# Designing a minibinder for a PD(D/E)XK endonuclease domain

The target is a PD(D/E)XK endonuclease domain-containing protein from Bdellovibrionota.

Target sequence: MKIESELTLTKVPYKKLSGKAKETYNFQKVSAMLVDYGFATNWLNVDFESADFIAAHFNGVDIIKVQLKSRITISKKYMGKGKDIYICFPLGDSFCLVSHNKLVQYIGKATDWLKSYSWRKNNGYSAAQPSKKLKELLAKHLL

Starting binder: SEEEKLRRVEELAAEVVARARRQGFSGIEKVAREILDDIRQGKGDPDEAIAILETFLRMLEAMQ

In silico complex, binder last:
């Protein structure tokens, strides 16, 4: 029997991953990062206020509901009264984690996305990359 | 049955509240109470409530 063969490890670009693989990868990275901030995370297998996962802080007080996106995204469905959902998406070499309410405020200050047909008619807006101005506003929300 | 699901929600919520209180996790305790109150008022889906409350128990166990 030959035992010379060994698994060759070749990196695969993120862009070549399936949508489900990208989601799993992003959750695994964000989950690990959030431990550094004192949060334990659990992925949800049912709808709970539109969240993909819950993050609960070891201080026992802070608990947040998070929607994980592959790119910056806002939606009117996250703006309901009594909802305080966080949006998490890749940004630069890390992830941005920011409340949807604050994200909409930044987008209103930095872009004209809230005037777009997509936002007004289709109740949402998503883009591959934030503008430079928007990235600057989001810098303090990077993990 | 619907009756069995409602009874399960009551049982799970009581367990989550008790454990969260013992461990000092007031955030989880509050949300679990809100879920139970909603179900008692005929709001929300009992199956979803069960799944969420079971998730809270797993989180409380992991944070012990």
């Amino acid at each position: 029997m030959k035992i010379e063969s060994e698994l060759t490890l070749t990196k695969v670009p993120y862009k070549k991953l399936s949508g489900k693989a990208k989601e799993t990868y992003n959750f695994q990275k964000v989950s690990a990062m959030l431990v550094d901030y004192g949060f334990a995370t659990n992925w949800l297998n049912v709808d709970f206020e539109s969240a993909d996962f819950i993050a609960a802080h070891f201080n026992g007080v802070d608990i947040i509901k998070v929607q994980l996106k592959s790119r910056i995204t806002i939606s009117k469905k996250y703006m309901g009264k009594g909802k305080d959902i966080y949006i998490c998406f890749p940004l630069g070499d890390s992830f941005c984690l920011v409340s949807h309410n604050k994200l909409v405020q930044y987008i209103g200050k930095a872009t004209d996305w809230l005037k777009s047909y997509s936002w007004r008619k289709n109740n949402g807006y998503s883009a591959a990359q934030p503008s430079k101005k928007l990235k600057e506003l989001l810098a303090k929300h990077l993990l | 049955s619907e009756e069995e699901k409602l009874r399960r929600v009551e049982e799970l919520a009581a367990e989550v509240v008790a454990r969260a209180r013992r461990q000092g996790f007031s955030g989880i305790e509050k949300v679990a109470r809100e879920i139970l109150d909603d179900i008692r008022q005929g709001k929300g889906d009992p199956d979803e409530a069960i799944a969420i409350l079971e998730t809270f128990l797993r989180m409380l166990e992991a944070m012990q």

Every structure and change in binding described here is a computed prediction, not a measurement.

## 1. V16A+T55A+F56L

Problem: What happens when binder side chains shrink in helices 1 and 3?

Solution: The variant is predicted to stabilize the complex and becomes the parent sequence. Position 16 makes no steady contact before or after. Ala55 keeps threonine's contact with target Asn42, while Leu56 only grazes target Ile54 and Ile63, where phenylalanine nestled. Binder Glu48 gains a hydrogen bond to target Ser50 and, with binder Ala51, meets target Phe48. Smaller side chains may let helix 3 settle differently, but none can be credited alone.

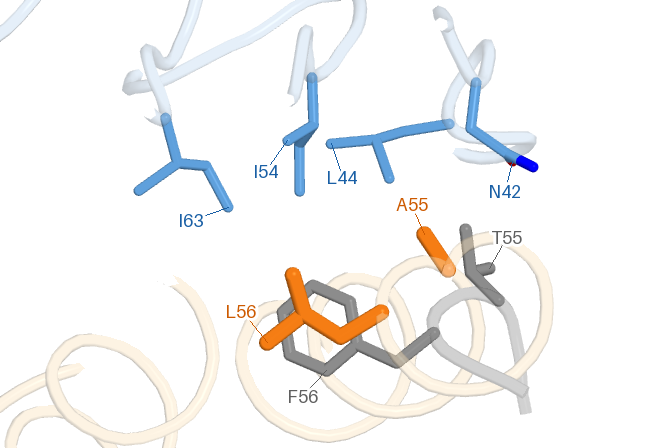
T55A+F56L near target Asn42, Ile54 and Ile63, with old side chains gray, new ones orange and target residues blue. Throughout, dashed lines are the polar contacts of just the one model drawn; a bond that most other predictions lack is treated as absent in the text.

## 2. E48L+I52F+R58Y

Problem: Can helix 3 trade two charges and an isoleucine for leucine and aromatic rings?

Solution: Destabilization is predicted, with no reliable binding geometry. In the parent sequence, Glu48 and Arg58 hydrogen-bond to target Ser50 and Asn42, and Ile52 rests against target Leu44 and Ile54. Any of these could be missed.

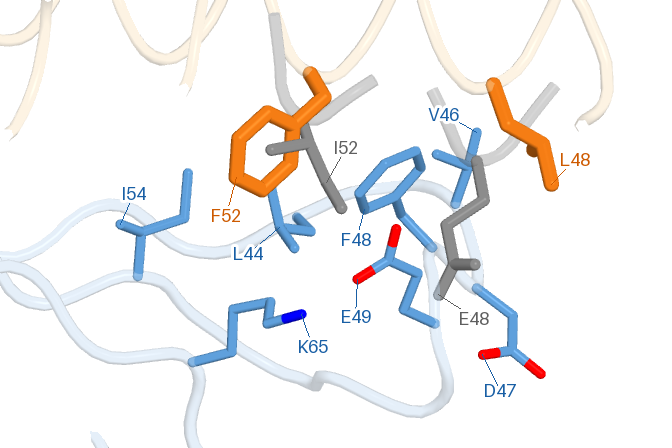
I52F+E48L near target Leu44, Phe48 and Ile54.

## 3. F25N+M59Q

Problem: How do amides fare in the binder's loop and helix 3?

Solution: They are predicted to destabilize the complex, leaving the binder's placement uncertain. Phe25 had touched target Gly60, and Met59 had covered target Thr41, Asn42 and Ile54 through Ala56. Burying a polar amide there may be costly, though the substitutions are not separated.

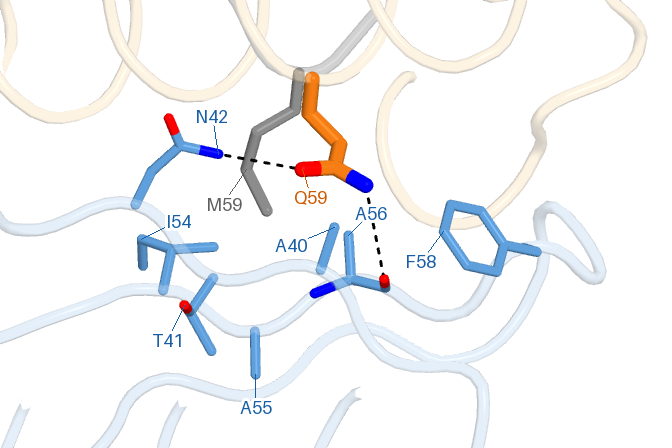
M59Q near target Asn42, Ile54 and Ala56.

## 4. I52K

Problem: Does lysine suit position 52 of helix 3?

Solution: This substitution is predicted to destabilize the complex. No trustworthy arrangement emerges, but isoleucine's neighbours, target Leu44 and Ile54, are hydrophobic and probably cannot compensate a buried charge.

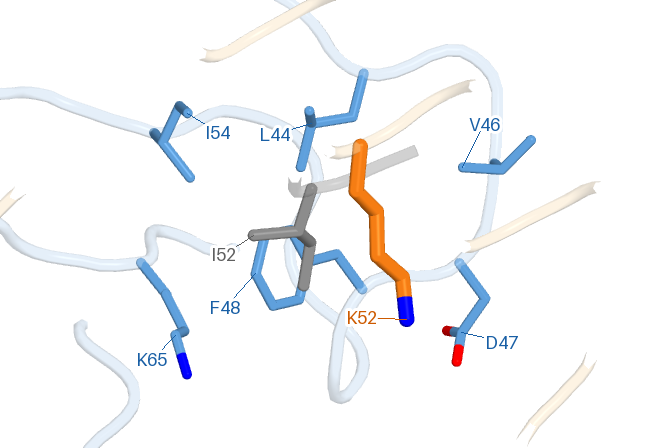
I52K near target Leu44 and Ile54.

## 5. E48L+R58M

Problem: What if Glu48 and Arg58 in helix 3 both become hydrophobic?

Solution: The prediction is strong destabilization, without a dependable docked structure. Neither new side chain can reproduce the hydrogen bonds to target Ser50 and Asn42, although their separate costs are unknown.

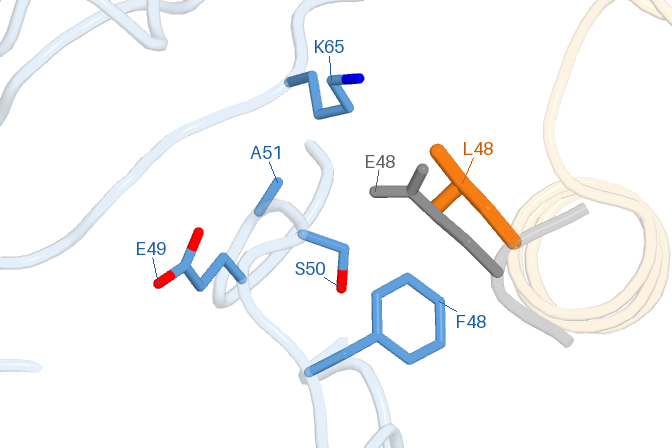
E48L near target Phe48 and Ser50.

## 6. D47V

Problem: Does the neighbouring acid in helix 3 matter?

Solution: Predicted stability is essentially unchanged, so the parent sequence stays. Aspartate only brushes target Phe48, and valine brushes target Val46 and Phe48. The position seems too peripheral to matter much.

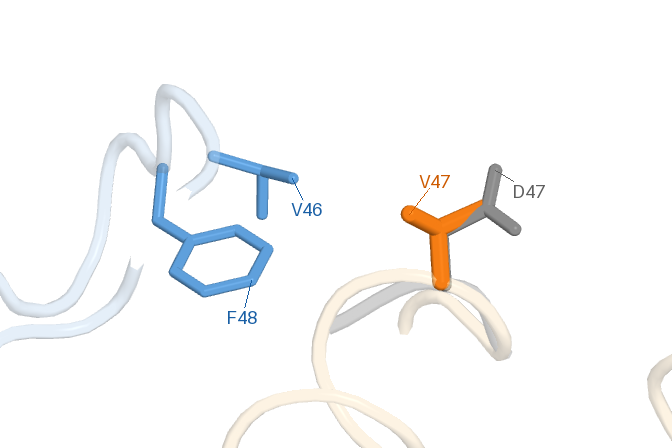
D47V near target Val46 and Phe48.

## 7. A51P+I52K+L56Y

Problem: How does helix 3 respond to proline, lysine and tyrosine together?

Solution: The variant is predicted to destabilize the complex greatly, and its position is unresolved. Besides repeating I52K, it puts a helix-breaking proline where alanine met target Phe48, and a bulky polar ring where leucine skimmed target Ile54 and Ile63. Either could add to the penalty.

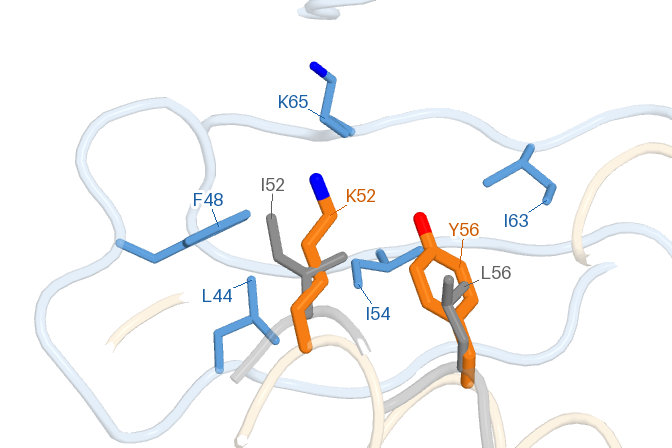
I52K+L56Y near target Leu44, Ile54 and Ile63.

## 8. F25Y+E48D+A55S

Problem: What follows from conservative substitutions in the loop and helix 3?

Solution: Little change in stability is predicted. Tyr25 adds target Phe58 to its Gly60 contact. Asp48 leaves target Phe48 and Ser50 for Val46. Ser55 hydrogen-bonds to target Asn42, while binder Arg58 stops doing so. Gains may offset losses, and the Ser50 bond appears dispensable here. The parent sequence is retained.

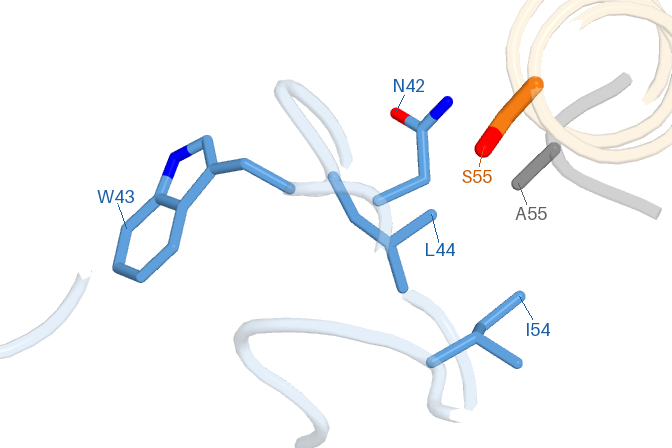
A55S near target Asn42 and Leu44.

## 9. I28Q

Problem: Can position 28, early in helix 2, be polar?

Solution: The substitution is predicted to be neutral and is not kept. Isoleucine lightly touches target Ala56, Gly60 and Ile63, whereas glutamine leans on Gly60. Apparently little depends on hydrophobicity here.

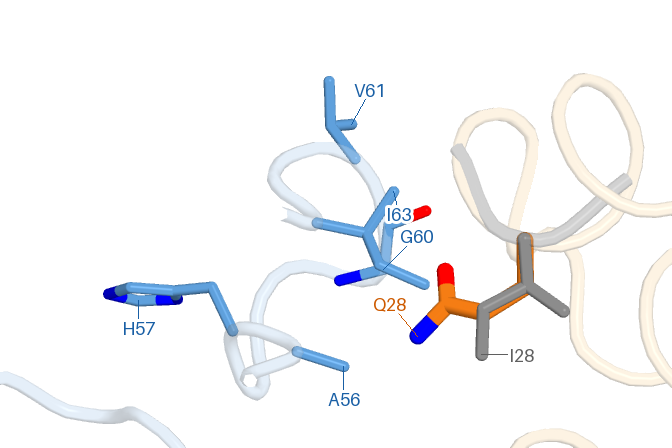
I28Q near target Ala56, Gly60 and Ile63.

## 10. I28R+E48K

Problem: What do positive charges in helices 2 and 3 do?

Solution: They are predicted to destabilize the complex severely, and no credible binding mode is found. Arginine replaces a lightly engaged isoleucine, while lysine reverses the charge that lay beside target Phe48 and Ser50. The reversal is a plausible cause, but it is not isolated.

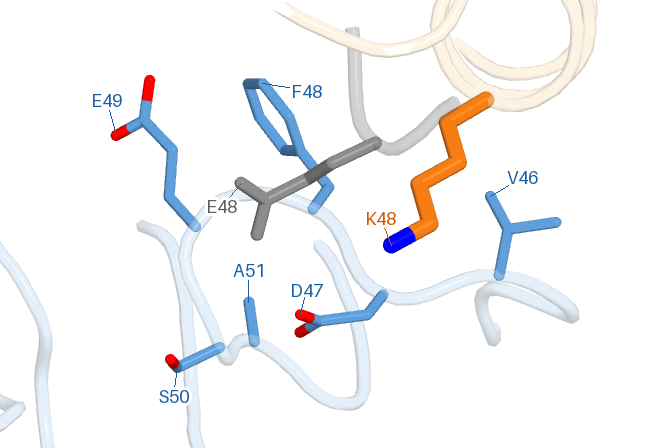
E48K near target Asp47, Phe48 and Ser50.

## 11. I52F

Problem: What does phenylalanine alone do at binder position 52?

Solution: It is predicted to destabilize the complex. The ring keeps target Leu44 and Ile54 and adds Phe48 and Lys65, but binder Glu48 loses its bond to target Ser50, and binder Ala51 shifts from target Phe48 to Val46. The extra bulk may displace the helix.

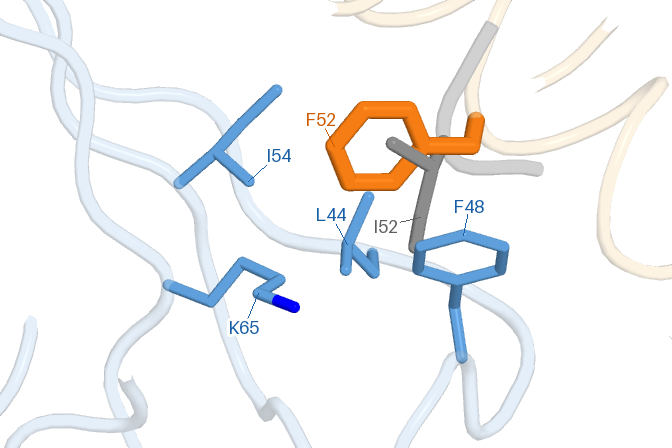
I52F near target Leu44, Phe48, Ile54 and Lys65.

## 12. V31M+M59I

Problem: What if helix 2 gains a methionine and helix 3 loses one?

Solution: Stabilization is predicted, making this the parent sequence. Met31 keeps valine's contact with target Ile63 and extends to Lys65. Ile59 holds target Asn42, Ile54 and Ala56 but gives up Thr41 and Ala55. Binder Ile28 also gains a backbone hydrogen bond to target Gly60. Methionine's reach may help, though the credit cannot be divided.

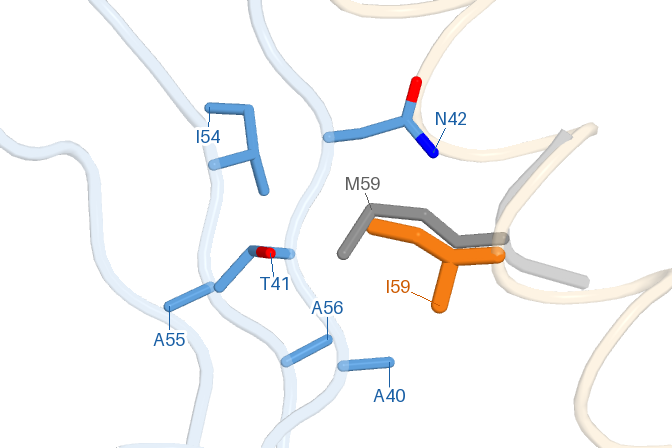
M59I near target Asn42, Ile54 and Ala56.

## 13. S26P

Problem: Can helix 2 begin with proline?

Solution: Predicted stability hardly moves, and the parent sequence stands. Pro26 lies against target Gly60, replacing serine's backbone hydrogen bond, and binder Ile28 loses its bond there too. Proline often suits a helix's first turn, which may compensate.

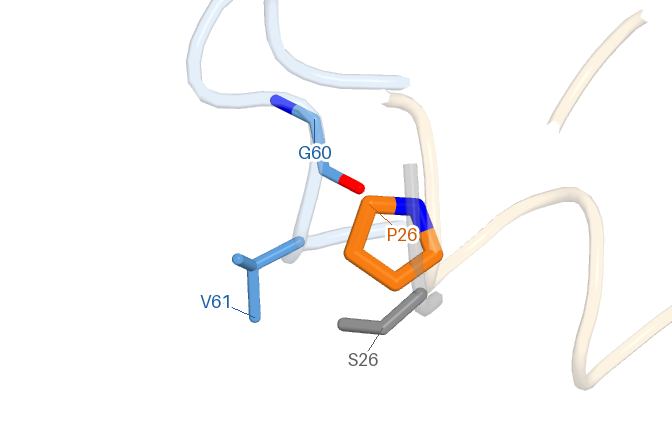
S26P near target Gly60 and Val61.

## 14. G27A+I52V

Problem: What about adding a methyl in helix 2 and removing one in helix 3?

Solution: The pair is predicted to destabilize the complex. Ala27 keeps glycine's backbone bond to target Gly60 and adds contacts with Val61 and Ile63. Val52 abandons target Leu44 and Ile54 for Phe48. Crowding at position 27 or lost reach at 52 could be responsible.

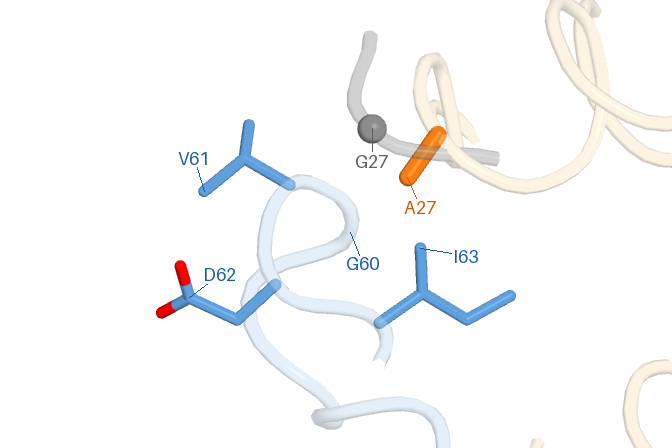
G27A near target Gly60, Val61 and Ile63.

## 15. I59L

Problem: Does moving a side-chain branch matter at position 59 of helix 3?

Solution: Leucine is predicted to stabilize the complex and enters the parent sequence. It keeps target Asn42, Ile54 and Ala56 and adds Ala40 and Thr41, while binder Met63 gains target Ala40 and Ala56. Leucine's shape probably fits these strands better, and it favors helices, apparently outweighing the loss of binder Ile28's backbone bond.

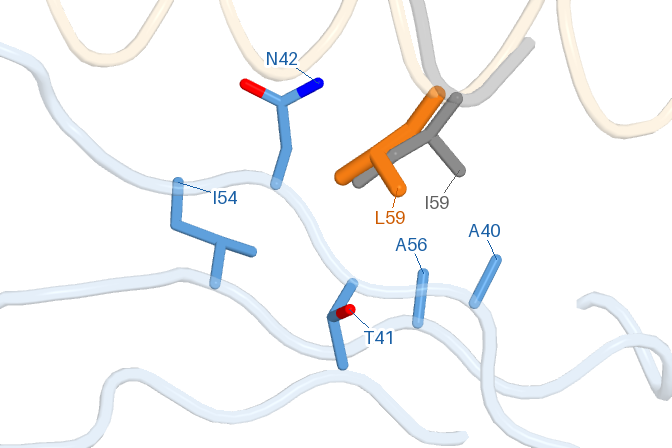
I59L near target Ala40, Thr41, Asn42, Ile54 and Ala56.

## 16. E48I

Problem: What happens when binder Glu48 alone becomes hydrophobic?

Solution: A large destabilization is predicted. Isoleucine touches target Val46, giving up Phe48 and the Ser50 hydrogen bond. Aspartate also lost these in variant 8, alongside other substitutions, without a net penalty. The acidic character may therefore matter more than that particular bond.

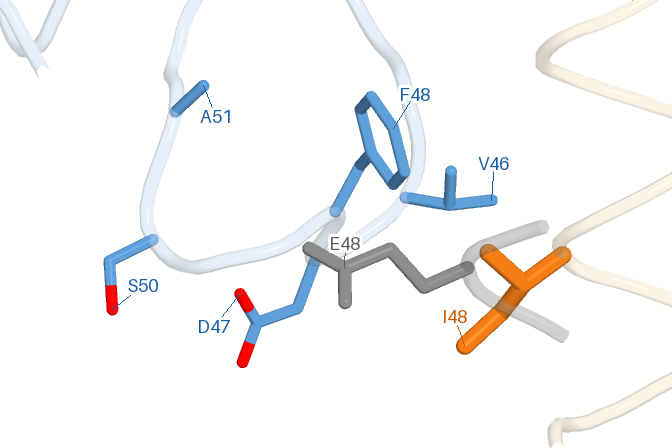
E48I near target Val46, Phe48 and Ser50.

## 17. F25N+S26P

Problem: How does the junction of loop and helix 2 take asparagine and proline?

Solution: The predicted complex is about as stable as before, and neither substitution is kept. Asn25 touches target Gly60 as phenylalanine did, and Pro26 again swaps a backbone bond for simple contact. Binder Glu34 gains a salt bridge to target Lys83. This tolerance points to M59Q as the likelier liability in variant 3.

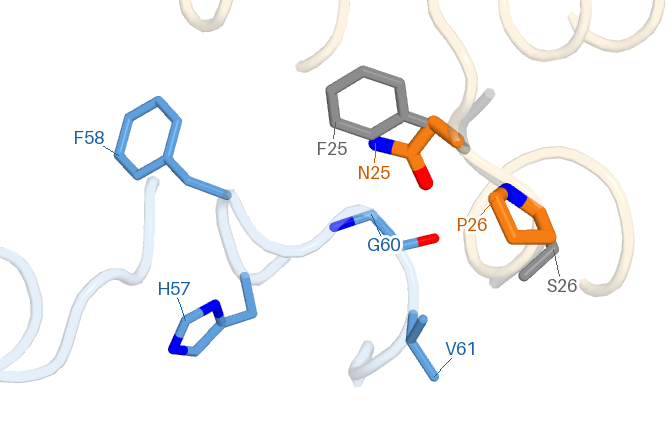
F25N+S26P near target Phe58 and Gly60.

## 18. G27A+M63L

Problem: What does alanine at position 27 do alongside leucine near the end of helix 3?

Solution: Together they are predicted to destabilize the complex sharply. Ala27 again adds target Val61 and Ile63, and Leu63 retains methionine's partners, target Ala40, Ala56 and Phe58. Farther away, binder Met31 loses target Lys65, and binder Glu48 loses target Phe48 and Ser50. The local contacts do not explain the penalty, though G27A is shared with variant 14.

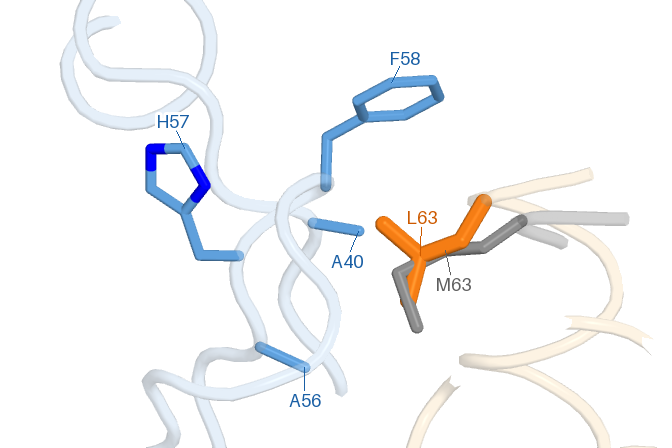
M63L near target Ala40, Ala56 and Phe58.

## 19. A55Q

Problem: Does a longer polar side chain suit position 55 of helix 3?

Solution: Glutamine is predicted to destabilize the complex strongly. Where alanine simply touched target Asn42, it forms a hydrogen bond and reaches Leu44. However, binder Glu48 and Ala51 move from target Phe48 to Val46, and the Ser50 bond disappears. Since serine was tolerated in variant 8, length seems a likelier problem than polarity.

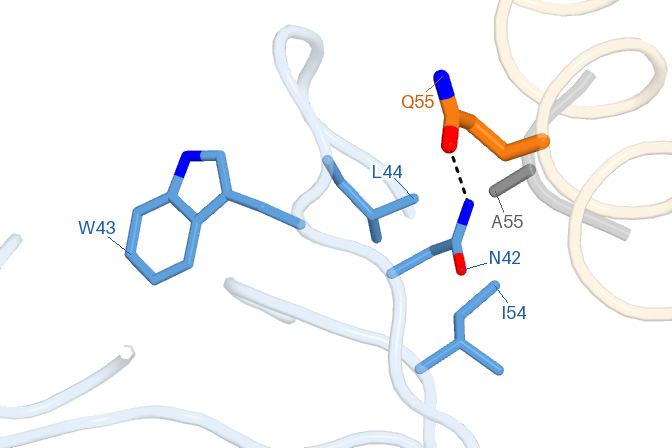
A55Q near target Asn42 and Leu44.

## The final design and what the predictions favor

Variant 15 is the best overall. It carries V16A+V31M+T55A+F56L+M59L and is predicted to form a much more stable complex than the starting binder, with a confidently modelled interface.

Final binder: SEEEKLRRVEELAAEAVARARRQGFSGIEKMAREILDDIRQGKGDPDEAIAILEALLRLLEAMQ

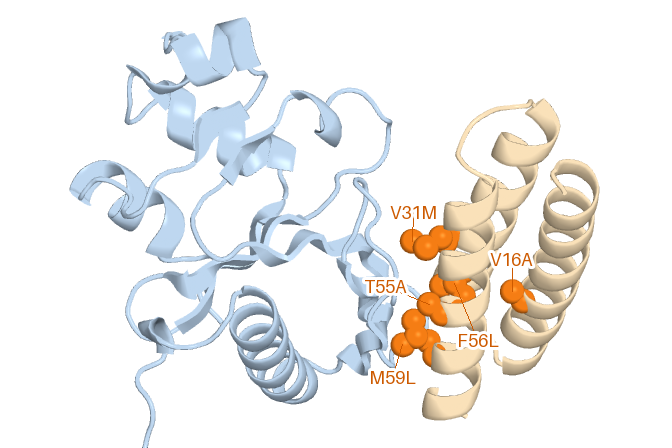
The final complex, with the target pale blue, the binder pale orange and side chains that differ from the start as orange spheres.

The predictions favor a helix 3 whose hydrophobic side chains fit the target's strands closely: Ile52 against target Leu44 and Ile54, Leu56 against target Ile54, Leu59 across target Ala40 to Asn42, Ile54 and Ala56, and Met63 beside target Phe58. Binder positions 51 and 55 are best left small. An acid is favored at binder position 48, near target Phe48 and Ser50, while binder Arg58 offers target Asn42 a hydrogen bond of unproven importance.

In helix 2, the favored design has Met31 reaching target Ile63 and Lys65, and the backbone of Ser26 and Gly27 bonding to target Gly60. Binder positions 25, 26, 28 and 47 tolerate some change.

On the binder, the predictions argue against charge or extra bulk at 52, a long side chain at 55 and a hydrophobic residue at 48. Lysine at 48, glutamine at 59 and alanine at 27 are also suspect, though tested only in combination. Additional contacts appear to help only when the rest of the interface stays well seated.